# Fitting a minibinder to a Nitrospirota response regulator domain

How do you cover a patch of aromatic and aliphatic side chains when charges of both signs surround it? That is the problem at this site on a response regulatory domain-containing protein from unclassified Nitrospirota. All structures and outcomes here are model predictions, not experimental results.

Target: MKILIVEDDKDTLTLVHHFLQETDFKVVTCRRGDEALDMVIKEQPDLAIIDGLLPGIHGFELSKIIKEDKSLKKNPKVLIMSSVYKGLKYKSEAITKYKADDYIIKPINKSELLKKVNKLLK

Starting binder: QSEAARIARESREAEEELIELIQASAGSPRLQAELRRFLEKARRQRVSPIAVEFNRDFIREFRERLQ

Here is the predicted structure of the unmutated complex.
Amino acid sequence: MKILIVEDDKDTLTLVHHFLQETDFKVVTCRRGDEALDMVIKEQPDLAIIDGLLPGIHGFELSKIIKEDKSLKKNPKVLIMSSVYKGLKYKSEAITKYKADDYIIKPINKSELLKKVNKLLK
Amino acid sequence: QSEAARIARESREAEEELIELIQASAGSPRLQAELRRFLEKARRQRVSPIAVEFNRDFIREFRERLQ
Repeated sequence: MKILIVEDDKDTLTLVHHFLQETDFKVVTCRRGDEALDMVIKEQPDLAIIDGLLPGIHGFELSKIIKEDKSLKKNPKVLIMSSVYKGLKYKSEAITKYKADDYIIKPINKSELLKKVNKLLK
Repeated sequence: QSEAARIARESREAEEELIELIQASAGSPRLQAELRRFLEKARRQRVSPIAVEFNRDFIREFRERLQ
């Protein structure tokens, strides 16, 4: 199984990548929202972990674009992560309006991340 | 025609509000740094109705924290 991480902050990207290294998942990375859909088409990930605030396309908008893209054979699961959008309404909107499958608040806890990733990927 | 112009104007207005909040937060380096990081990322976003909505939500919530 393959995971795409979309995150512009290098420290956060490195940390999340590192937490996933103990798994057997293949990991690919992207630092811009406006490049992420092309990466999804190219890499065909099973899960996209998407920062809520990205350069190019906003992370919540990106989630909806990926989930609604009809050209994909399989639309990935989407986990949104955010330090900026912490209120309960943002999790609710991420899931209901923007089609995300789950939501995690930064700073990222390794155990919580792995639990959510394993649940989304079975 | 005018929807794209309106969204662009609203995006610029949100940016101006962020700059004003940064100036108003001079007494708190930590809050000022938070605002500057948000502004930096917001400036790199493609202009869209969704991005404007989230930027405005951030501004409104941040102003409430300054109380």

The 67-residue binder meets the target through helix 2, helix 3 and the loop between them. Swaps always refer to binder residues.

## Round 1: R44→I, R46→T, S48→R

Placed in the starting design, these swaps shift predicted binding sharply for the worse. Originally, R44 at the end of helix 2 pairs with target D8, R44 and loop residue R46 make backbone hydrogen bonds to target G56, and S48 hydrogen-bonds to target E61. The variant cannot be docked reliably. Two β-branched residues might distort this turn, but no swap is tested alone.

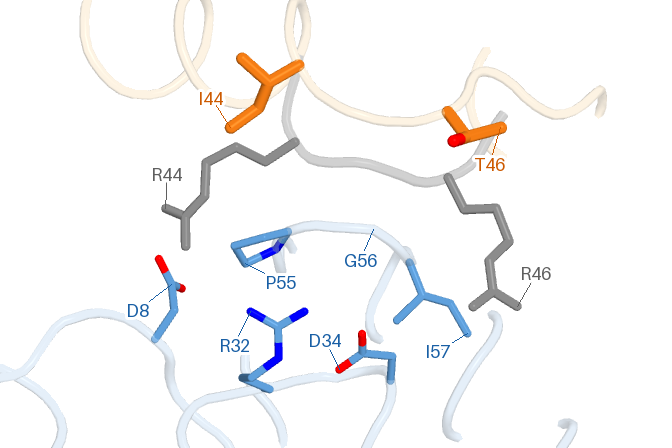
R44→I and R46→T near target D8, G56 and I57, with old side chains gray, new ones orange and target residues blue. The close-ups each come from a single predicted structure, whose polar contacts are dashed; the text counts only contacts that most of the models share.

## Round 2: I50→E, N55→L, F58→A

This helix 3 variant is predicted to perform worse than the starting design, which stays. Its placement is uncertain, so I can only reason from the old contacts. The binder's I50 lies against target E61 and Y98, N55 grazes target Y85, and F58 covers target V84. Glutamate could repel target E61, and alanine would offer less hydrophobic cover.

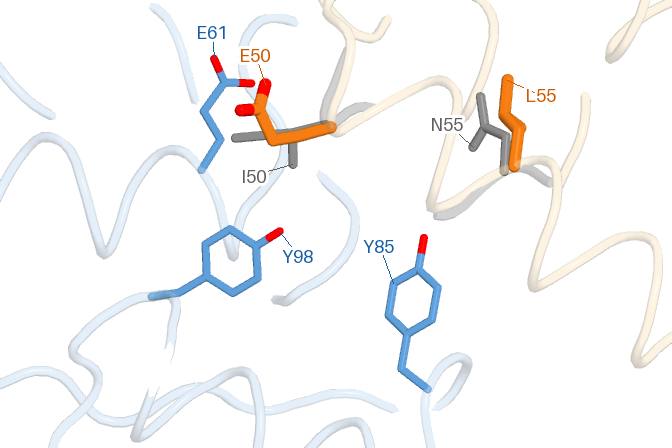
I50→E and N55→L, overlaid on the earlier pose, with target E61, Y85 and Y98.

## Round 3: E16→R, Q45→T, E61→D

The way I see it, this trio is a large predicted gain for binding, and it becomes the best design so far. In the loop, Q45 only brushes the target, whereas T45 hydrogen-bonds to the backbone of target L54 and rests on target H58. On helix 3, the shorter D61 keeps the hydrogen bond to target Y90. Position 16, on helix 1, has no lasting contact either way. A better-seated loop is plausible, but the three share the credit.

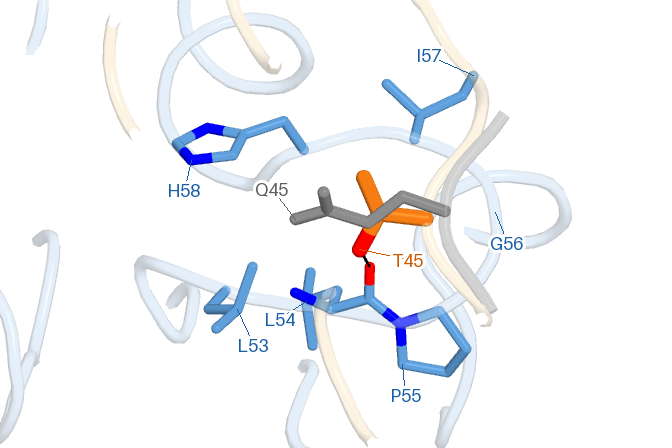
Q45→T beside target residues L53 through H58.

## Round 4: I50→V

Once I50→V is made, the binder is expected to grip more tightly than the best design so far, so valine is kept. It touches target E61 and Y98 just as isoleucine does, while the binder's R46 loses a salt bridge to target E61. Those contacts don't explain the gain, though a smaller side chain may fit more comfortably.

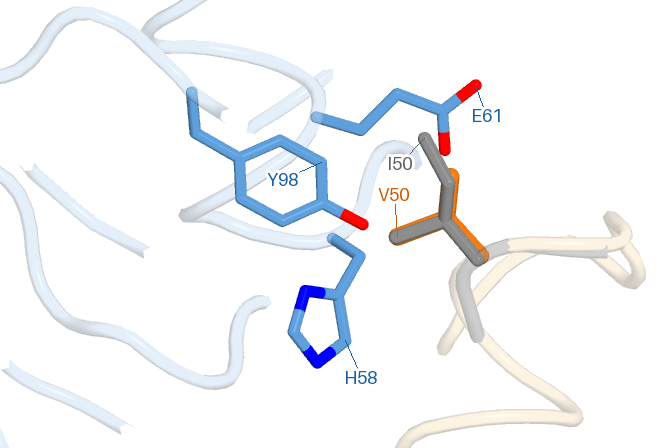
I50→V with target H58, E61 and Y98.

## Round 5: R60→Y

With R60→Y, the modelled binder appears to bind far less tightly, and the swap is dropped. On helix 3, R60 sits near target K89, so removing its charge looks helpful. But tyrosine settles against target K86, the binder's F38 loses target V84 and Y85, and its E53 loses a salt bridge to target K97. New helix 2 contacts with target E7 and D8 apparently cannot compensate. I suspect the whole binder shifts.

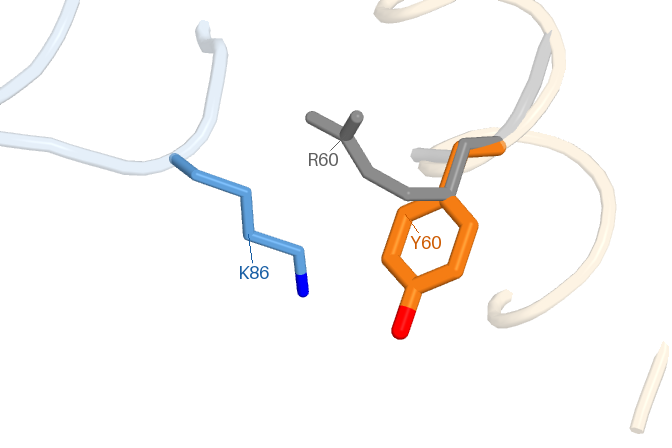
R60→Y near target K86, with the old binder overlaid on the new pose.

## Round 6: R44→L

The predicted effect of R44→L, judged against the best design so far, is neutral, so arginine stays. Leucine gives up the salt bridge to target D8 but retains the contact with target P55 and the backbone hydrogen bond to target G56. That salt bridge seems to contribute little.

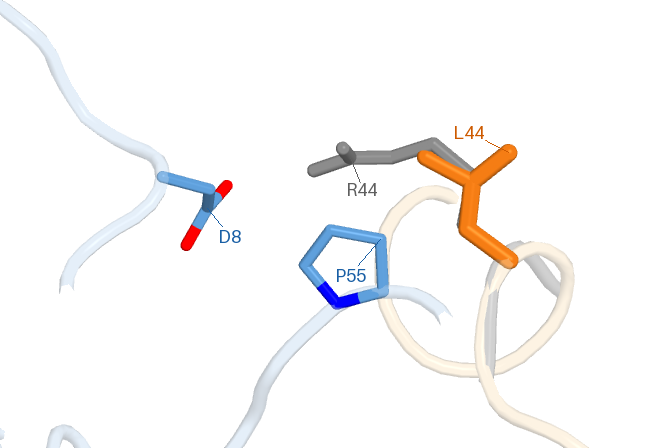
R44→L with target D8 and P55.

## Round 7: R44→S

Placed in the best design so far, R44→S leaves predicted binding about where it is and is not adopted. Even small, polar serine preserves the contacts with target P55 and G56. This suggests that position 44 works mainly through its backbone.

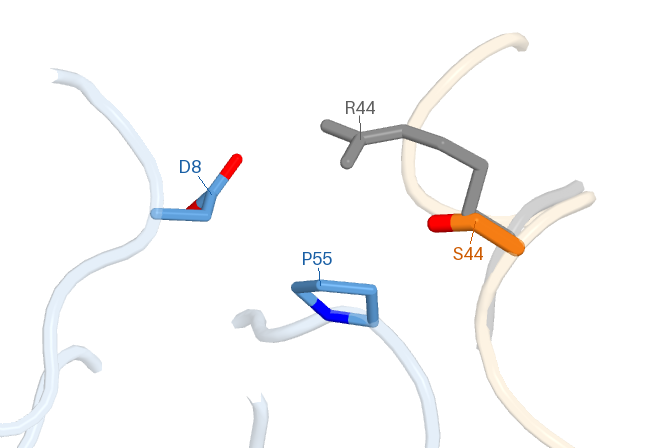
R44→S with target D8 and P55.

## Round 8: F38→L, F58→M, D61→L

Against the target, this variant is predicted to perform far worse than the best design so far and is set aside. It removes the helix 2 ring covering target L53, V84 and Y85, the helix 3 ring on target V84, and the hydrogen bond to target Y90. No dependable pose emerges, and any of those losses could matter.

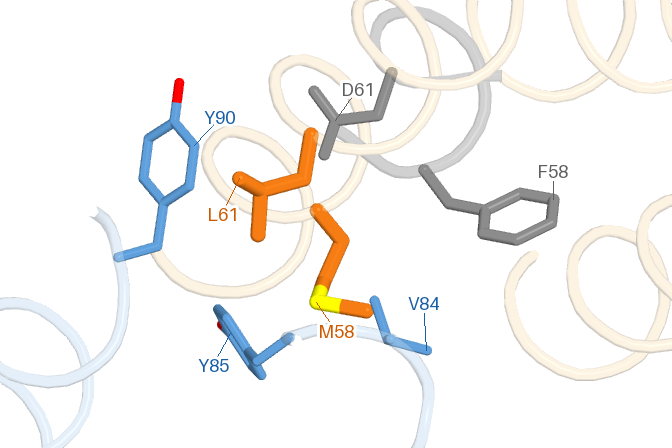
D61→L and F58→M with target V84, Y85 and Y90.

## Round 9: F54→N

To my eye, F54→N is a large predicted loss, so phenylalanine stays. From helix 3, the binder's F54 nests among target H58, F60, Y85, Y90 and Y98. The asparagine variant has no reliable placement. A short, polar amide probably leaves this aromatic pocket underfilled and is costly to bury.

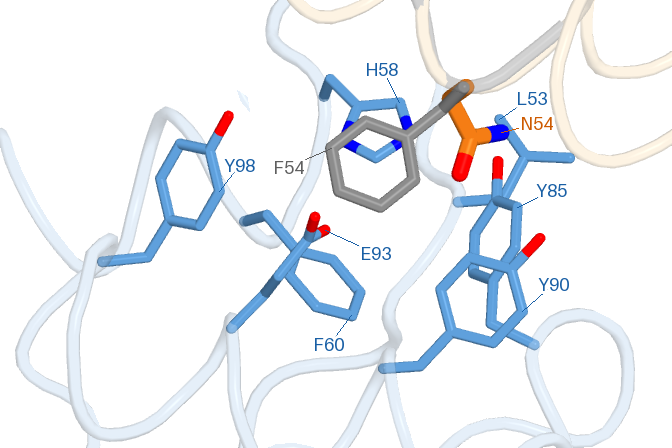
F54→N, overlaid on the earlier pose, with target H58, F60, Y85, Y90 and Y98.

## Round 10: A51→V

With A51→V in place, the expected grip is looser than that of the best design so far, so alanine remains. This helix 3 alanine just reaches target H58, whereas valine presses against it. The extra bulk may crowd the histidine, and valine also suits a helix less well.

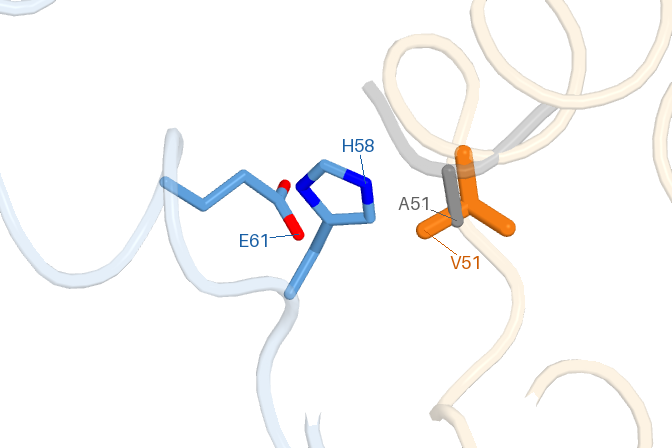
A51→V with target H58 and E61.

## Round 11: F38→Y, R44→L, F54→M

With these swaps, the modelled binder appears to bind more tightly, making it the best design so far. The binder's Y38 keeps the old packing and adds a hydrogen bond to target Y85. Flexible, nonpolar M54 still contacts target H58, F60, Y85 and Y90, though no longer Y98. The binder's L44 behaves as in round 6, where it is neutral, so the gain probably comes from position 38, position 54 or both.

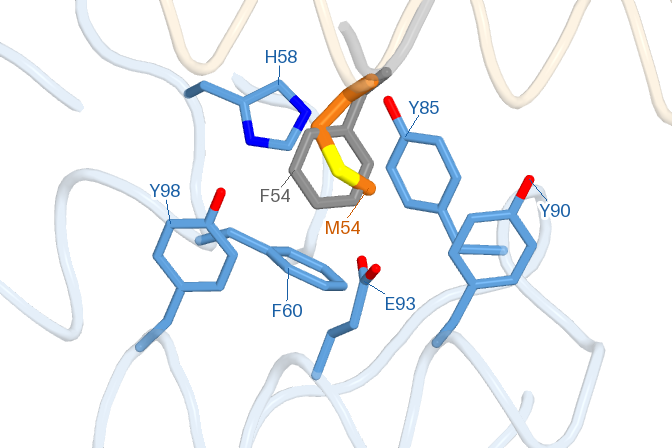
F54→M with target H58, F60, Y85, Y90 and Y98.

## Round 12: K41→E, E53→R, D57→E

The effect of this set is a reduction in predicted binding, and it is dropped. On helix 2, K41 pairs with target D8 and D51 and hydrogen-bonds to the backbone of target L53. Glutamate loses those bonds and faces two like charges. On helix 3, R53 similarly turns a salt bridge with target K97 into a repulsion. The charge reversals likely outweigh new bonds from R53 to target Y98 and from E57 to target K89 and Y90.

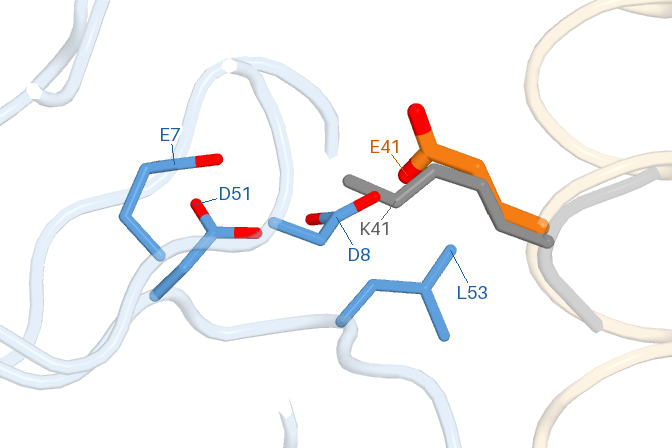
K41→E with target E7, D8, D51 and L53.

## Round 13: E53→Q, M54→I, D57→N

Added to the best design so far, these swaps shift predicted binding unfavorably and are not kept. The two amides remove repulsion with target E93, but the binder's Q53 also loses the salt bridge to target K97. The binder's I54 trades target Y90 for Y98, while N57 exchanges packing on target Y90 for a backbone hydrogen bond to it. The lost charge pair or the branched shape in the pocket could be responsible.

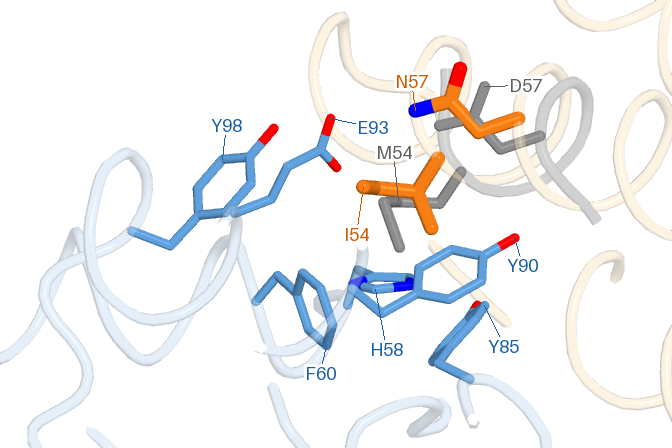
M54→I and D57→N with target H58, F60, Y85, Y90, E93 and Y98.

## Round 14: L44→K, P49→E, R65→A

This variant is predicted to perform far worse than the best design so far, which stands. The binder's K44 retains the contacts with target P55 and G56, and helix 3 positions 49 and 65 make no lasting target contact before or after. The contacts offer no explanation. Losing the proline at the start of helix 3 might alter the binder's own shape, but that is a guess.

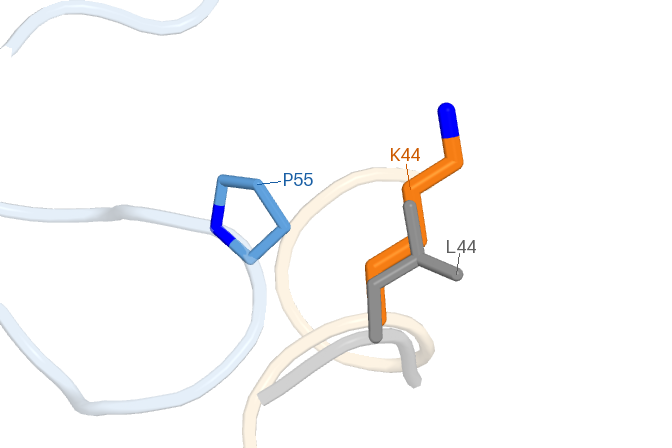
L44→K with target P55.

## Round 15: Y38→F, A42→E, E53→I

As I read it, this combination is a large loss for predicted binding, so it is discarded. It removes the groups that bond to target Y85 and K97, and puts a charge on helix 2 where alanine grazes target L53. The pose is too uncertain to show new contacts. Earlier designs accommodate F38, so I lean toward the other two swaps as the cause.

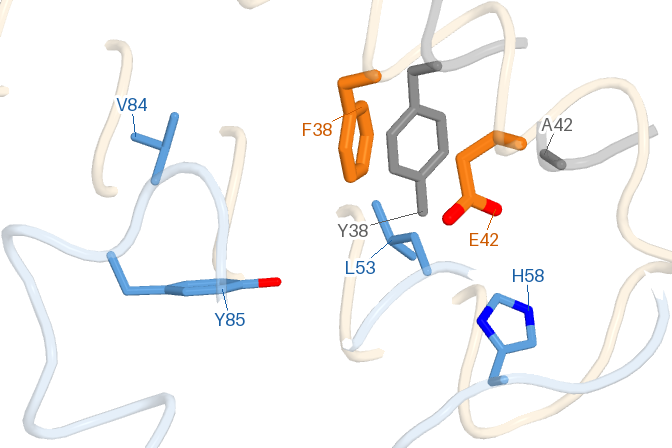
Y38→F and A42→E with target L53, H58, V84 and Y85.

## Round 16: R9→A, Q23→R, T45→Q

Once these swaps are made, the binder is expected to grip more loosely than the best design so far, and they are left out. Neither helix 1 position holds a steady target contact. The binder's Q45 keeps threonine's contacts with target L54 and H58, so these are not unique to threonine. However, the binder's K41 loses its salt bridge to target D51, and R46 loses packing on target G56. The loop may sit differently, though no swap is isolated.

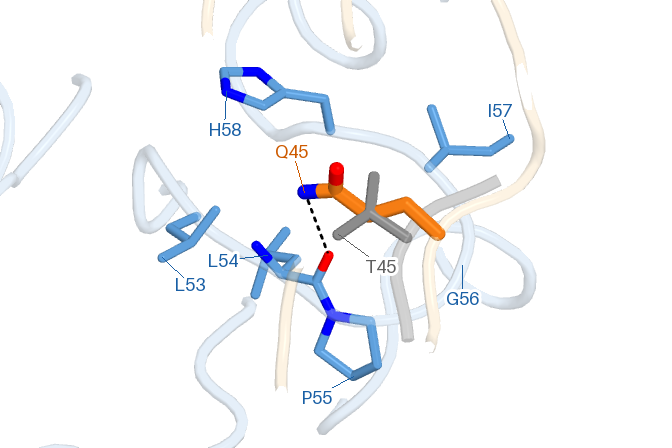
T45→Q beside target residues L53 through H58.

## What this target wants from a binder

The best design overall comes from round 11, with predicted binding far better than at the start and a confidently modelled interface. It carries E16→R, F38→Y, R44→L, Q45→T, I50→V, F54→M and E61→D.

Final binder: QSEAARIARESREAERELIELIQASAGSPRLQAELRRYLEKARLTRVSPVAVEMNRDFIRDFRERLQ

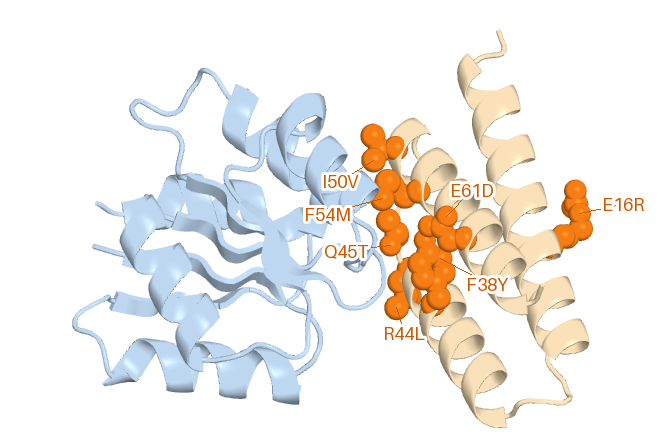
The final complex, with the target pale blue, the binder pale orange and side chains that differ from the start as orange spheres.

The predictions favor a sizeable nonpolar side chain at binder position 54, either methionine or phenylalanine, in the target's aromatic pocket. The best design also has a ring at 38 over target L53, V84 and Y85, where tyrosine adds a hydrogen bond. Smaller side chains do better nearby, with valine at 50 and alanine at 51.

Backbone hydrogen bonds from binder positions 44 and 46 hold target G56, with T45 anchored alongside and the side chain at 44 fairly free. On evidence from combined swaps, the predictions also favor a positive charge at 41 facing target D8 and D51, an acid at 53 facing target K97, and an acid at 61 bonding to target Y90.

They argue against a small polar residue at 54, extra bulk at 51, tyrosine in place of R60, and reversing the charges at 41 and 53 together.